Binder mutations against a group II intron maturase domain

The surface that the binder covers is made mostly of helices, bordered by loops, and mixes aromatic side chains with many arginines and lysines. It belongs to a group II intron maturase-specific domain protein from Hyphomicrobiales. The binder is a 73-residue minibinder built from strands and helices.

Target sequence: MAEYLRRTTGLELSSEKTKVTSMTDGFEFLGFRFGIYWDKRYGYGPRAQIPKAKACDLRWKVKQLTGRNTSSSLGNKLKEINPILRGWANYYRHCAYAGRVFTSLDWYTGMRIWRWLRRKRPKARERDLWEAYQPSSRRTTRRLWREGPIEQHLLAWTPVCRFRRAWMETPDFAVSSGEPDA

Starting binder: DEDSLSEVVDMGGMTVEIRVKGKSPKSKKLMKKLKKMLKDIKKDWEKDDDDDDDKFDEFFEFLEDNAEVTVED

Every complex described here is a computed model, and every outcome is a prediction drawn from such models, with nothing measured. Each mutant is compared with the template, the best design up to that point, which at first is the starting binder. Mutations are always in the binder.

1. What happens with leucine in place of Met11, in the first strand? Prediction: the mutant is a poorer predicted binder. Methionine lies against the target's Met111 and Trp114, while its backbone forms a hydrogen bond to Trp107. Leucine keeps that bond and the Met111 contact but no longer reaches Trp114. Both side chains are hydrophobic, so the likely difference is shape: the longer, unbranched methionine can span a patch that leucine covers only in part.

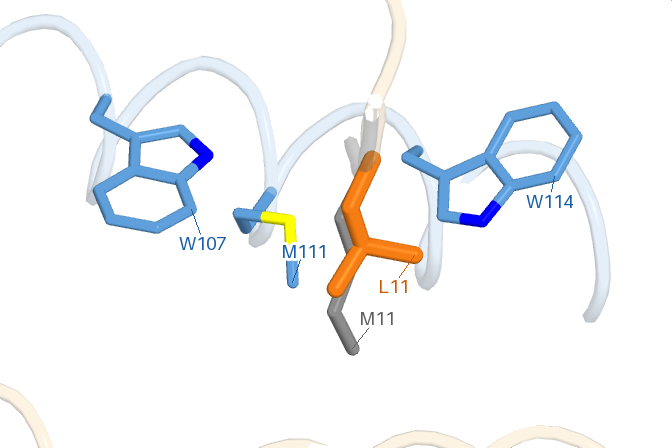
Leucine in place of Met11, beside the target's Trp107, Met111 and Trp114, with the old side chain in gray, the new one in orange and target residues in blue. Only one of the repeated predictions is pictured each time, with dashes for its possible hydrogen bonds; the text counts only contacts that most of the models share.

2. How does serine in place of Val69, in the third strand, fare? Prediction: the modelled interaction gets much weaker. Valine rests on the target's Thr103, whereas serine finds no lasting partner. The binder shifts, and although it makes some new contacts, its Ile18 leaves the target's Trp107 and its Trp45 leaves Trp114. A small polar side chain probably lacks the nonpolar bulk that seats this strand.

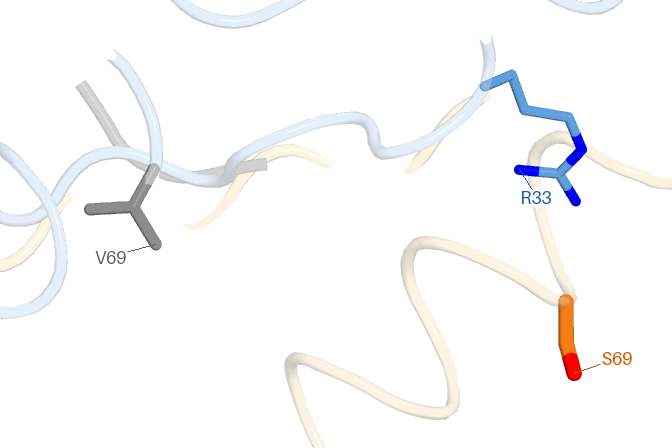
Serine in place of Val69, with the old binder overlaid on the new pose and the target's Arg33 drawn.

3. What follows from asparagine in place of Phe60, in the second helix? Prediction: this mutant is far inferior by the score. The phenyl ring sits among the target's Arg59, Trp107, Tyr108 and Met111. Asparagine gains a hydrogen bond to Ser104 but gives up Met111, and the binder's Met14, Ile18 and Leu63 all lose Trp107, though Phe56 and Val71 now touch it. The hydrogen bond seems a poor exchange for a large ring in a mostly hydrophobic cluster.

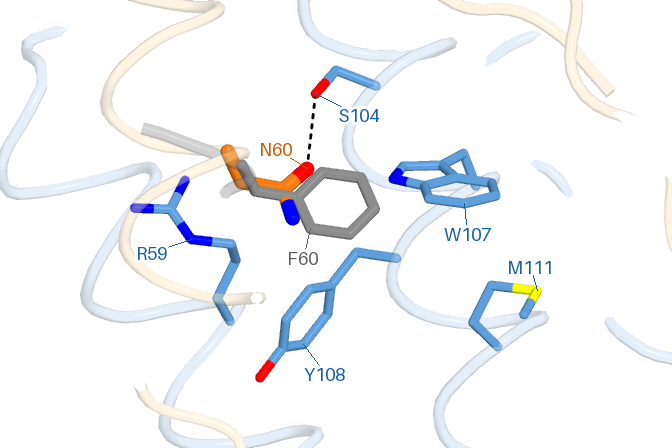
Asparagine in place of Phe60, with the target's Arg59, Ser104, Trp107, Tyr108 and Met111.

4. Does glutamate in place of Asp51, in a binder loop, make a difference? Prediction: the score is essentially unchanged, and the template stays. Aspartate only grazes the target's Arg68 and Arg115, and glutamate has no persistent contact. The charge is preserved, and there is little here to lose.

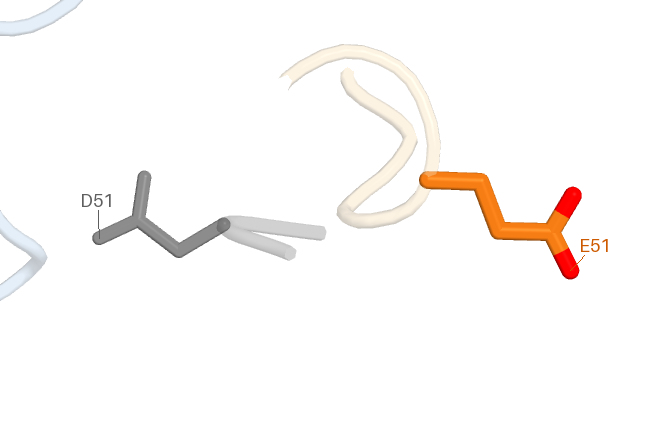
Glutamate in place of Asp51, with the old binder overlaid on the new pose and no target residue near enough to draw.

5. What is the effect of histidine in place of Glu68, in the third strand? Prediction: the modelled interaction gets weaker. Glutamate lies along the target's Arg100 and forms a salt bridge with it. Histidine, which carries no negative charge, holds on to nothing. The binder moves, with its Met14 and Ile18 coming off the target's Trp107, which suggests that the charge pair helps position the whole binder.

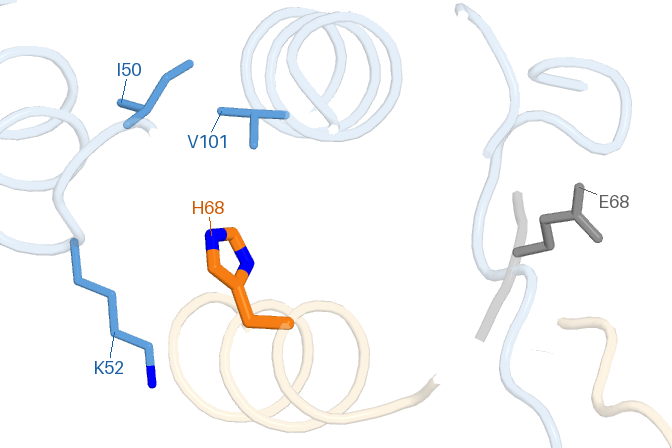
Histidine in place of Glu68, with the old binder overlaid on the new pose, near the target's Ile50, Lys52 and Val101.

6. How does the binder respond to phenylalanine in place of Met14, in the second strand? Prediction: it becomes a poorer predicted binder. Methionine touches the target's Asp106 and Trp107, while the ring settles against Met111, Trp114 and Arg143. The binder's Ile18 and Leu63 lose Trp107, and its Phe60 loses Met111. Despite new contacts, including a salt bridge from binder Asp57 to Arg112, the rigid ring appears to disturb packing that flexible methionine allows.

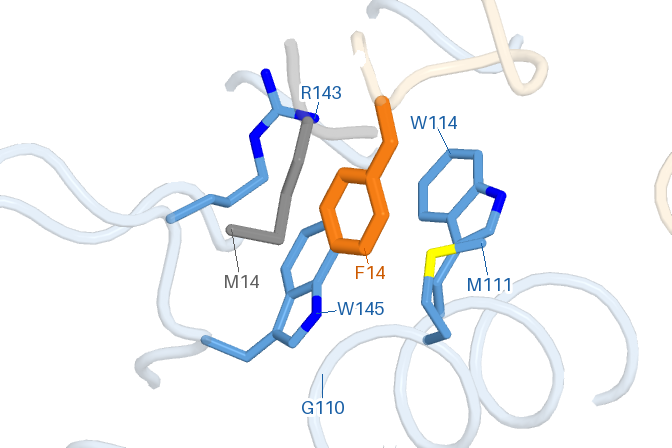
Phenylalanine in place of Met14, with the old binder overlaid on the new pose, among the target's Gly110, Met111, Trp114, Arg143 and Trp145.

7. What about leucine in place of Glu68? Prediction: the result is a far poorer predicted binder. The salt bridge and packing with the target's Arg100 disappear, and leucine merely brushes Ser176. Again the binder shifts, and its Met14 and Ile18 leave the target's Trp107. Histidine and leucine differ greatly but both remove the acid, so the lost charge is the likeliest shared cause.

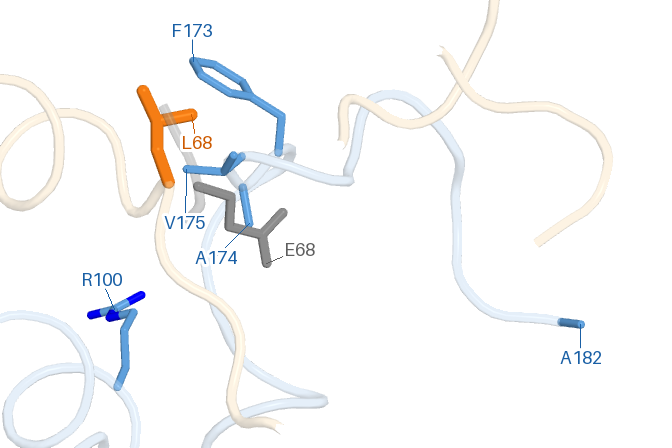
Leucine in place of Glu68, with the target's Arg100, Phe173, Ala174, Val175 and Ala182.

8. What does alanine in place of Lys21, in the second strand, do? Prediction: the modelled interaction holds about level, and the mutation is not kept. Neither side chain has a stable contact with the target, which probably explains why removing a long, charged group matters so little.

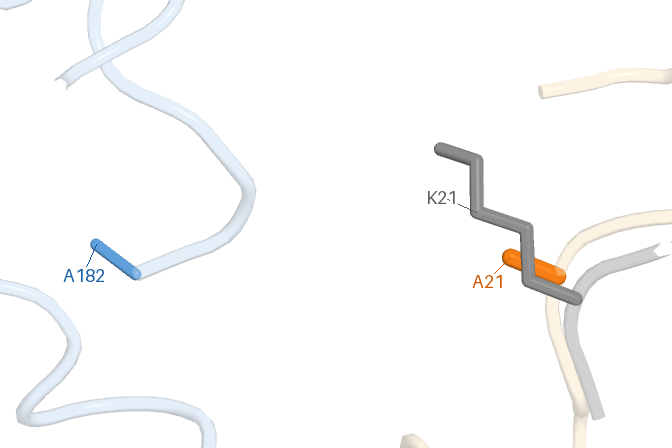
Alanine in place of Lys21, with the target's Ala182.

9. What comes of aspartate in place of Glu64, in the second helix? Prediction: the mutant is superior by the score and becomes the template. Both acids form a salt bridge with the target's Arg59 and a hydrogen bond to Ser104. Elsewhere, the binder's Asp52 gains a salt bridge to Arg115. The shorter side chain may hold the same partners with less freedom to give up, but the local contacts alone do not explain the gain.

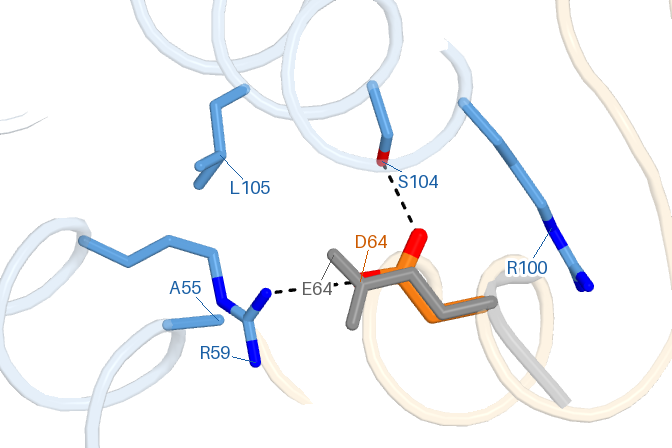
Aspartate in place of Glu64, with the target's Ala55, Arg59, Arg100, Ser104 and Leu105.

10. How does glutamine in place of Gly12, in the loop between the first two strands, perform? Prediction: the modelled interaction gets far weaker. The glycine backbone forms a hydrogen bond to the target's Trp145. Glutamine trades this for hydrogen bonds to Trp114 and Trp130 and packing against Trp114 and Glu126. Its binder neighbors lose out: Asp10 parts from the target's Arg143, and Met11 loses both its backbone bond to Trp107 and its contact with Trp114. The turn probably depends on glycine's small size or backbone freedom.

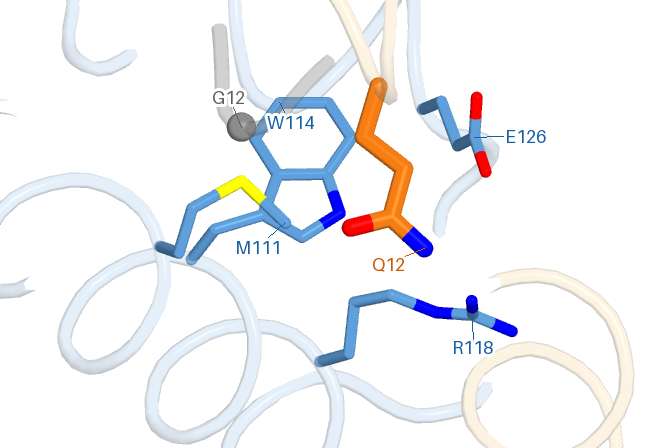
Glutamine in place of Gly12, with the old binder overlaid on the new pose, beside the target's Met111, Trp114, Arg118 and Glu126.

11. What happens with glutamine in place of Asp73, the binder's last residue? Prediction: by the score, the mutant is inferior. In the template, aspartate has no regular partner. Glutamine reaches the target's Trp107 and forms a hydrogen bond to the backbone of Arg143, but the binder shifts, and its Val9 and Met11 lose contacts with Trp107 while its Asp10 loses Arg143. The new contacts may come at the first strand's expense.

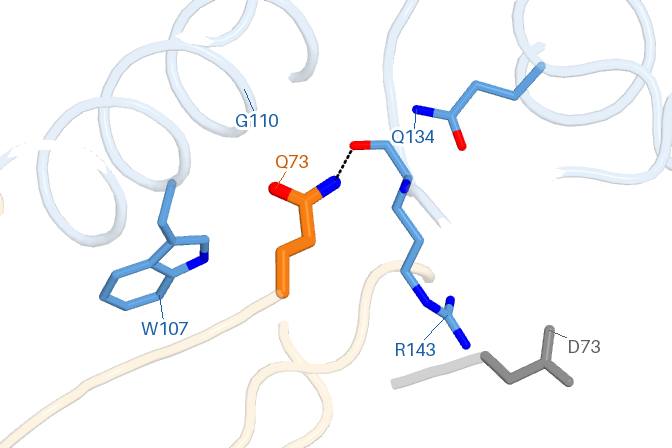
Glutamine in place of Asp73, with the old binder overlaid on the new pose, near the target's Trp107, Gly110, Gln134 and Arg143.

12. Does alanine in place of Asp49, in the loop after the first helix, change anything? Prediction: the mutant is about as good a predicted binder as the template, which is retained. A backbone hydrogen bond to the target's Arg115 gives way to glancing contact with Arg115 and Arg119. That bond seems dispensable, perhaps because the loop has other acids to offer these arginines.

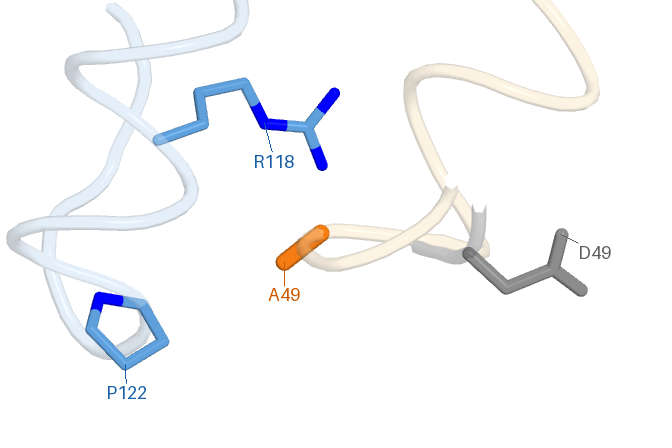
Alanine in place of Asp49, with the old binder overlaid on the new pose and the target's Arg118 and Pro122 drawn.

13. What is the result of threonine in place of Val16, in the second strand? Prediction: the score hardly moves, so the template stands. Threonine has nearly the same branched shape as valine and still rests on the target's Trp107. The first strand loses contacts with Trp107 and Arg143, while the binder's Gly12 gains a backbone bond to Gln134 and its Met14 meets Gly110. These changes may roughly cancel.

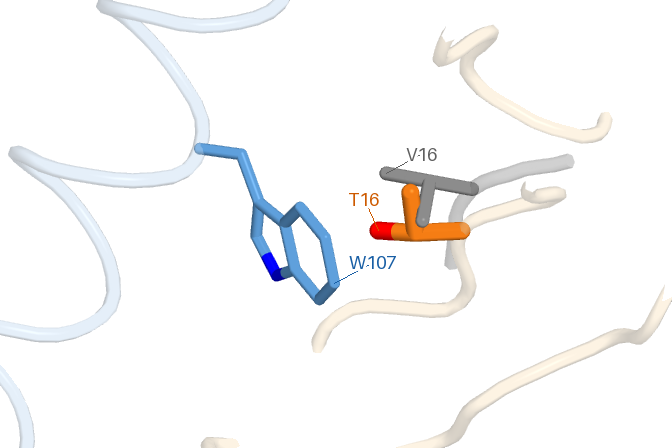
Threonine in place of Val16, against the target's Trp107.

14. How does methionine in place of Trp45, in the first helix, compare? Prediction: the modelled interaction gets stronger, and this mutant, which also carries Asp64, is the new template. Tryptophan lies against the target's Met111, Trp114 and Arg115. Methionine keeps Trp114 and Arg115 and adds Arg118, through both packing and a backbone hydrogen bond. The binder's Ile41 takes over the Met111 contact, and its Asp57 gains a salt bridge to Arg112, although Asp48 loses one to Arg115. A slimmer, flexible side chain plausibly lets this helix settle more closely.

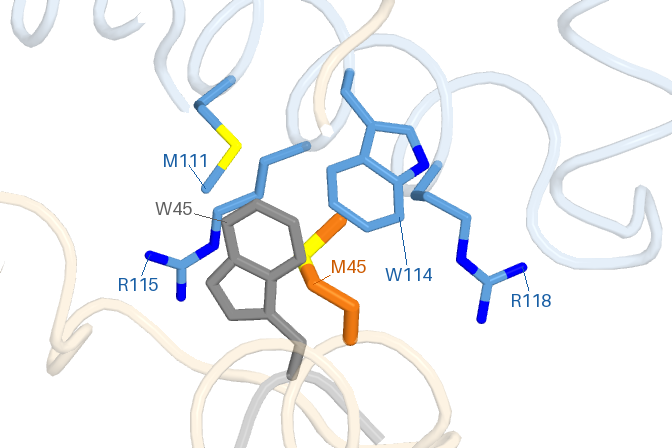
Methionine in place of Trp45, with the target's Met111, Trp114, Arg115 and Arg118.

15. What does isoleucine in place of Val69 bring? Prediction: the mutant is on a par with the template by the score and is not adopted. Valine now touches the target's Thr103 and Trp107, and isoleucine keeps both while adding Ser104. Taken with the serine mutant, this suggests that a branched hydrophobic side chain is what counts, with extra length adding little.

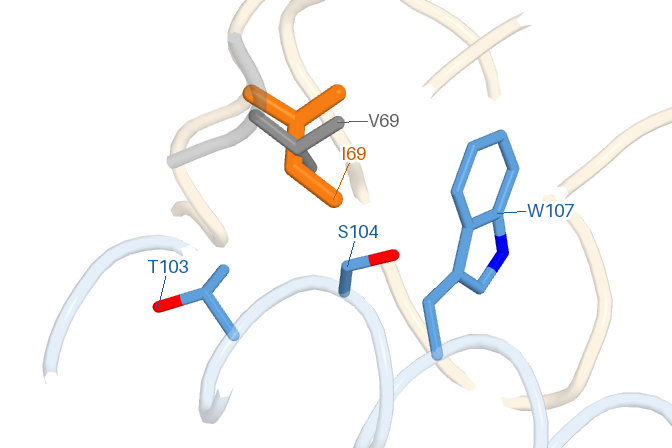
Isoleucine in place of Val69, with the target's Thr103, Ser104 and Trp107.

16. What is the effect of leucine in place of Lys21? Prediction: the modelled interaction is much the same, and lysine stays. Like lysine and alanine, leucine makes no sustained contact with the target, so the position appears to lie outside the interface.

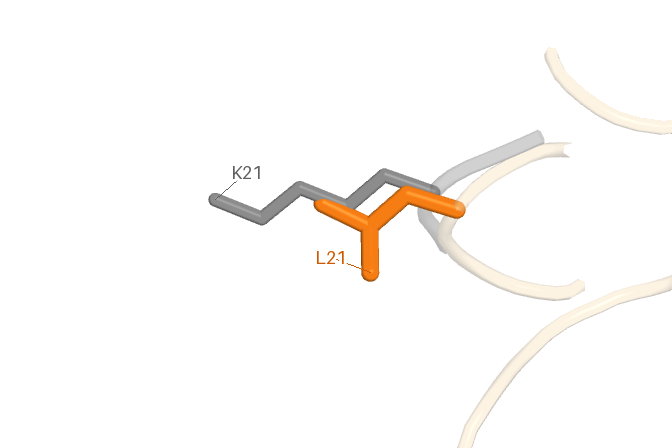
Leucine in place of Lys21, with no target residue within drawing distance.

17. How does glutamine in place of Gly12 fare in the template containing Met45? Prediction: it makes a much poorer predicted binder. The backbone bond to the target's Trp145 is replaced only by packing on Trp114. The binder's Met11 again loses its backbone bond to Trp107, while its Ile41 leaves Met111 and its Met45 no longer lies against Arg118. Similar losses in both templates support the idea that this turn suits glycine.

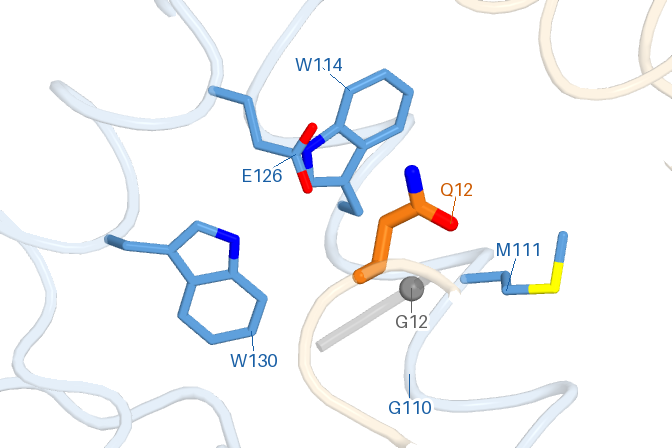
Glutamine in place of Gly12, with the target's Gly110, Met111, Trp114, Glu126 and Trp130.

The best design overall is mutant 14, with methionine in place of Trp45 and aspartate in place of Glu64. It is a far better predicted binder than the starting design, and its interface is modelled with confidence.

Final binder: DEDSLSEVVDMGGMTVEIRVKGKSPKSKKLMKKLKKMLKDIKKDMEKDDDDDDDKFDEFFEFLDDNAEVTVED

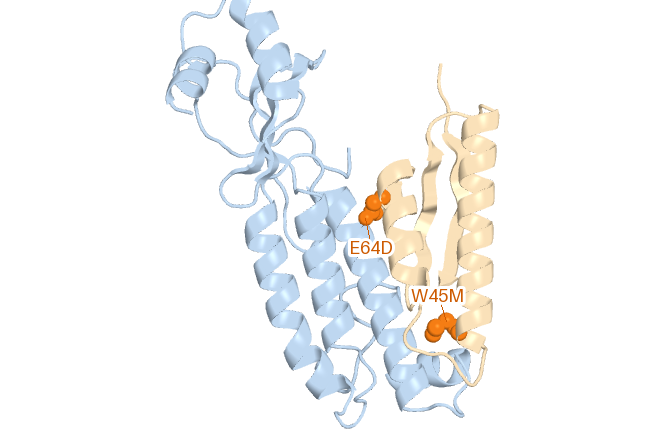
The final complex, with the target in pale blue, the binder in pale orange and the side chains that differ from the start as orange spheres.

The predictions favor a binder that surrounds the target's Trp107 and the nearby Met111 and Trp114 with well-fitted nonpolar side chains. On the binder, that means an aromatic ring at 60, flexible methionines at 11, 14 and 45, and valine or isoleucine at 69, with Val9, Ile18, Leu38, Phe59 and Leu63 also lining Trp107. Position 16 accepts valine or threonine, and glycine is favored at 12, where the backbone meets the target's Trp145.

Around this core, the predictions favor acids facing the target's basic residues: Glu68 at Arg100, and aspartate over glutamate at 64, opposite Arg59 and Ser104. The binder's Asp57 and Asp65 make further salt bridges but are untested, while positions 21, 49 and 51 tolerate the mutations tried. The changes to avoid are small polar residues at 60 or 69, loss of the acid at 68, branching at 11, a bulky ring at 14, and glutamine at 12 or 73, where new contacts come with the loss of established ones.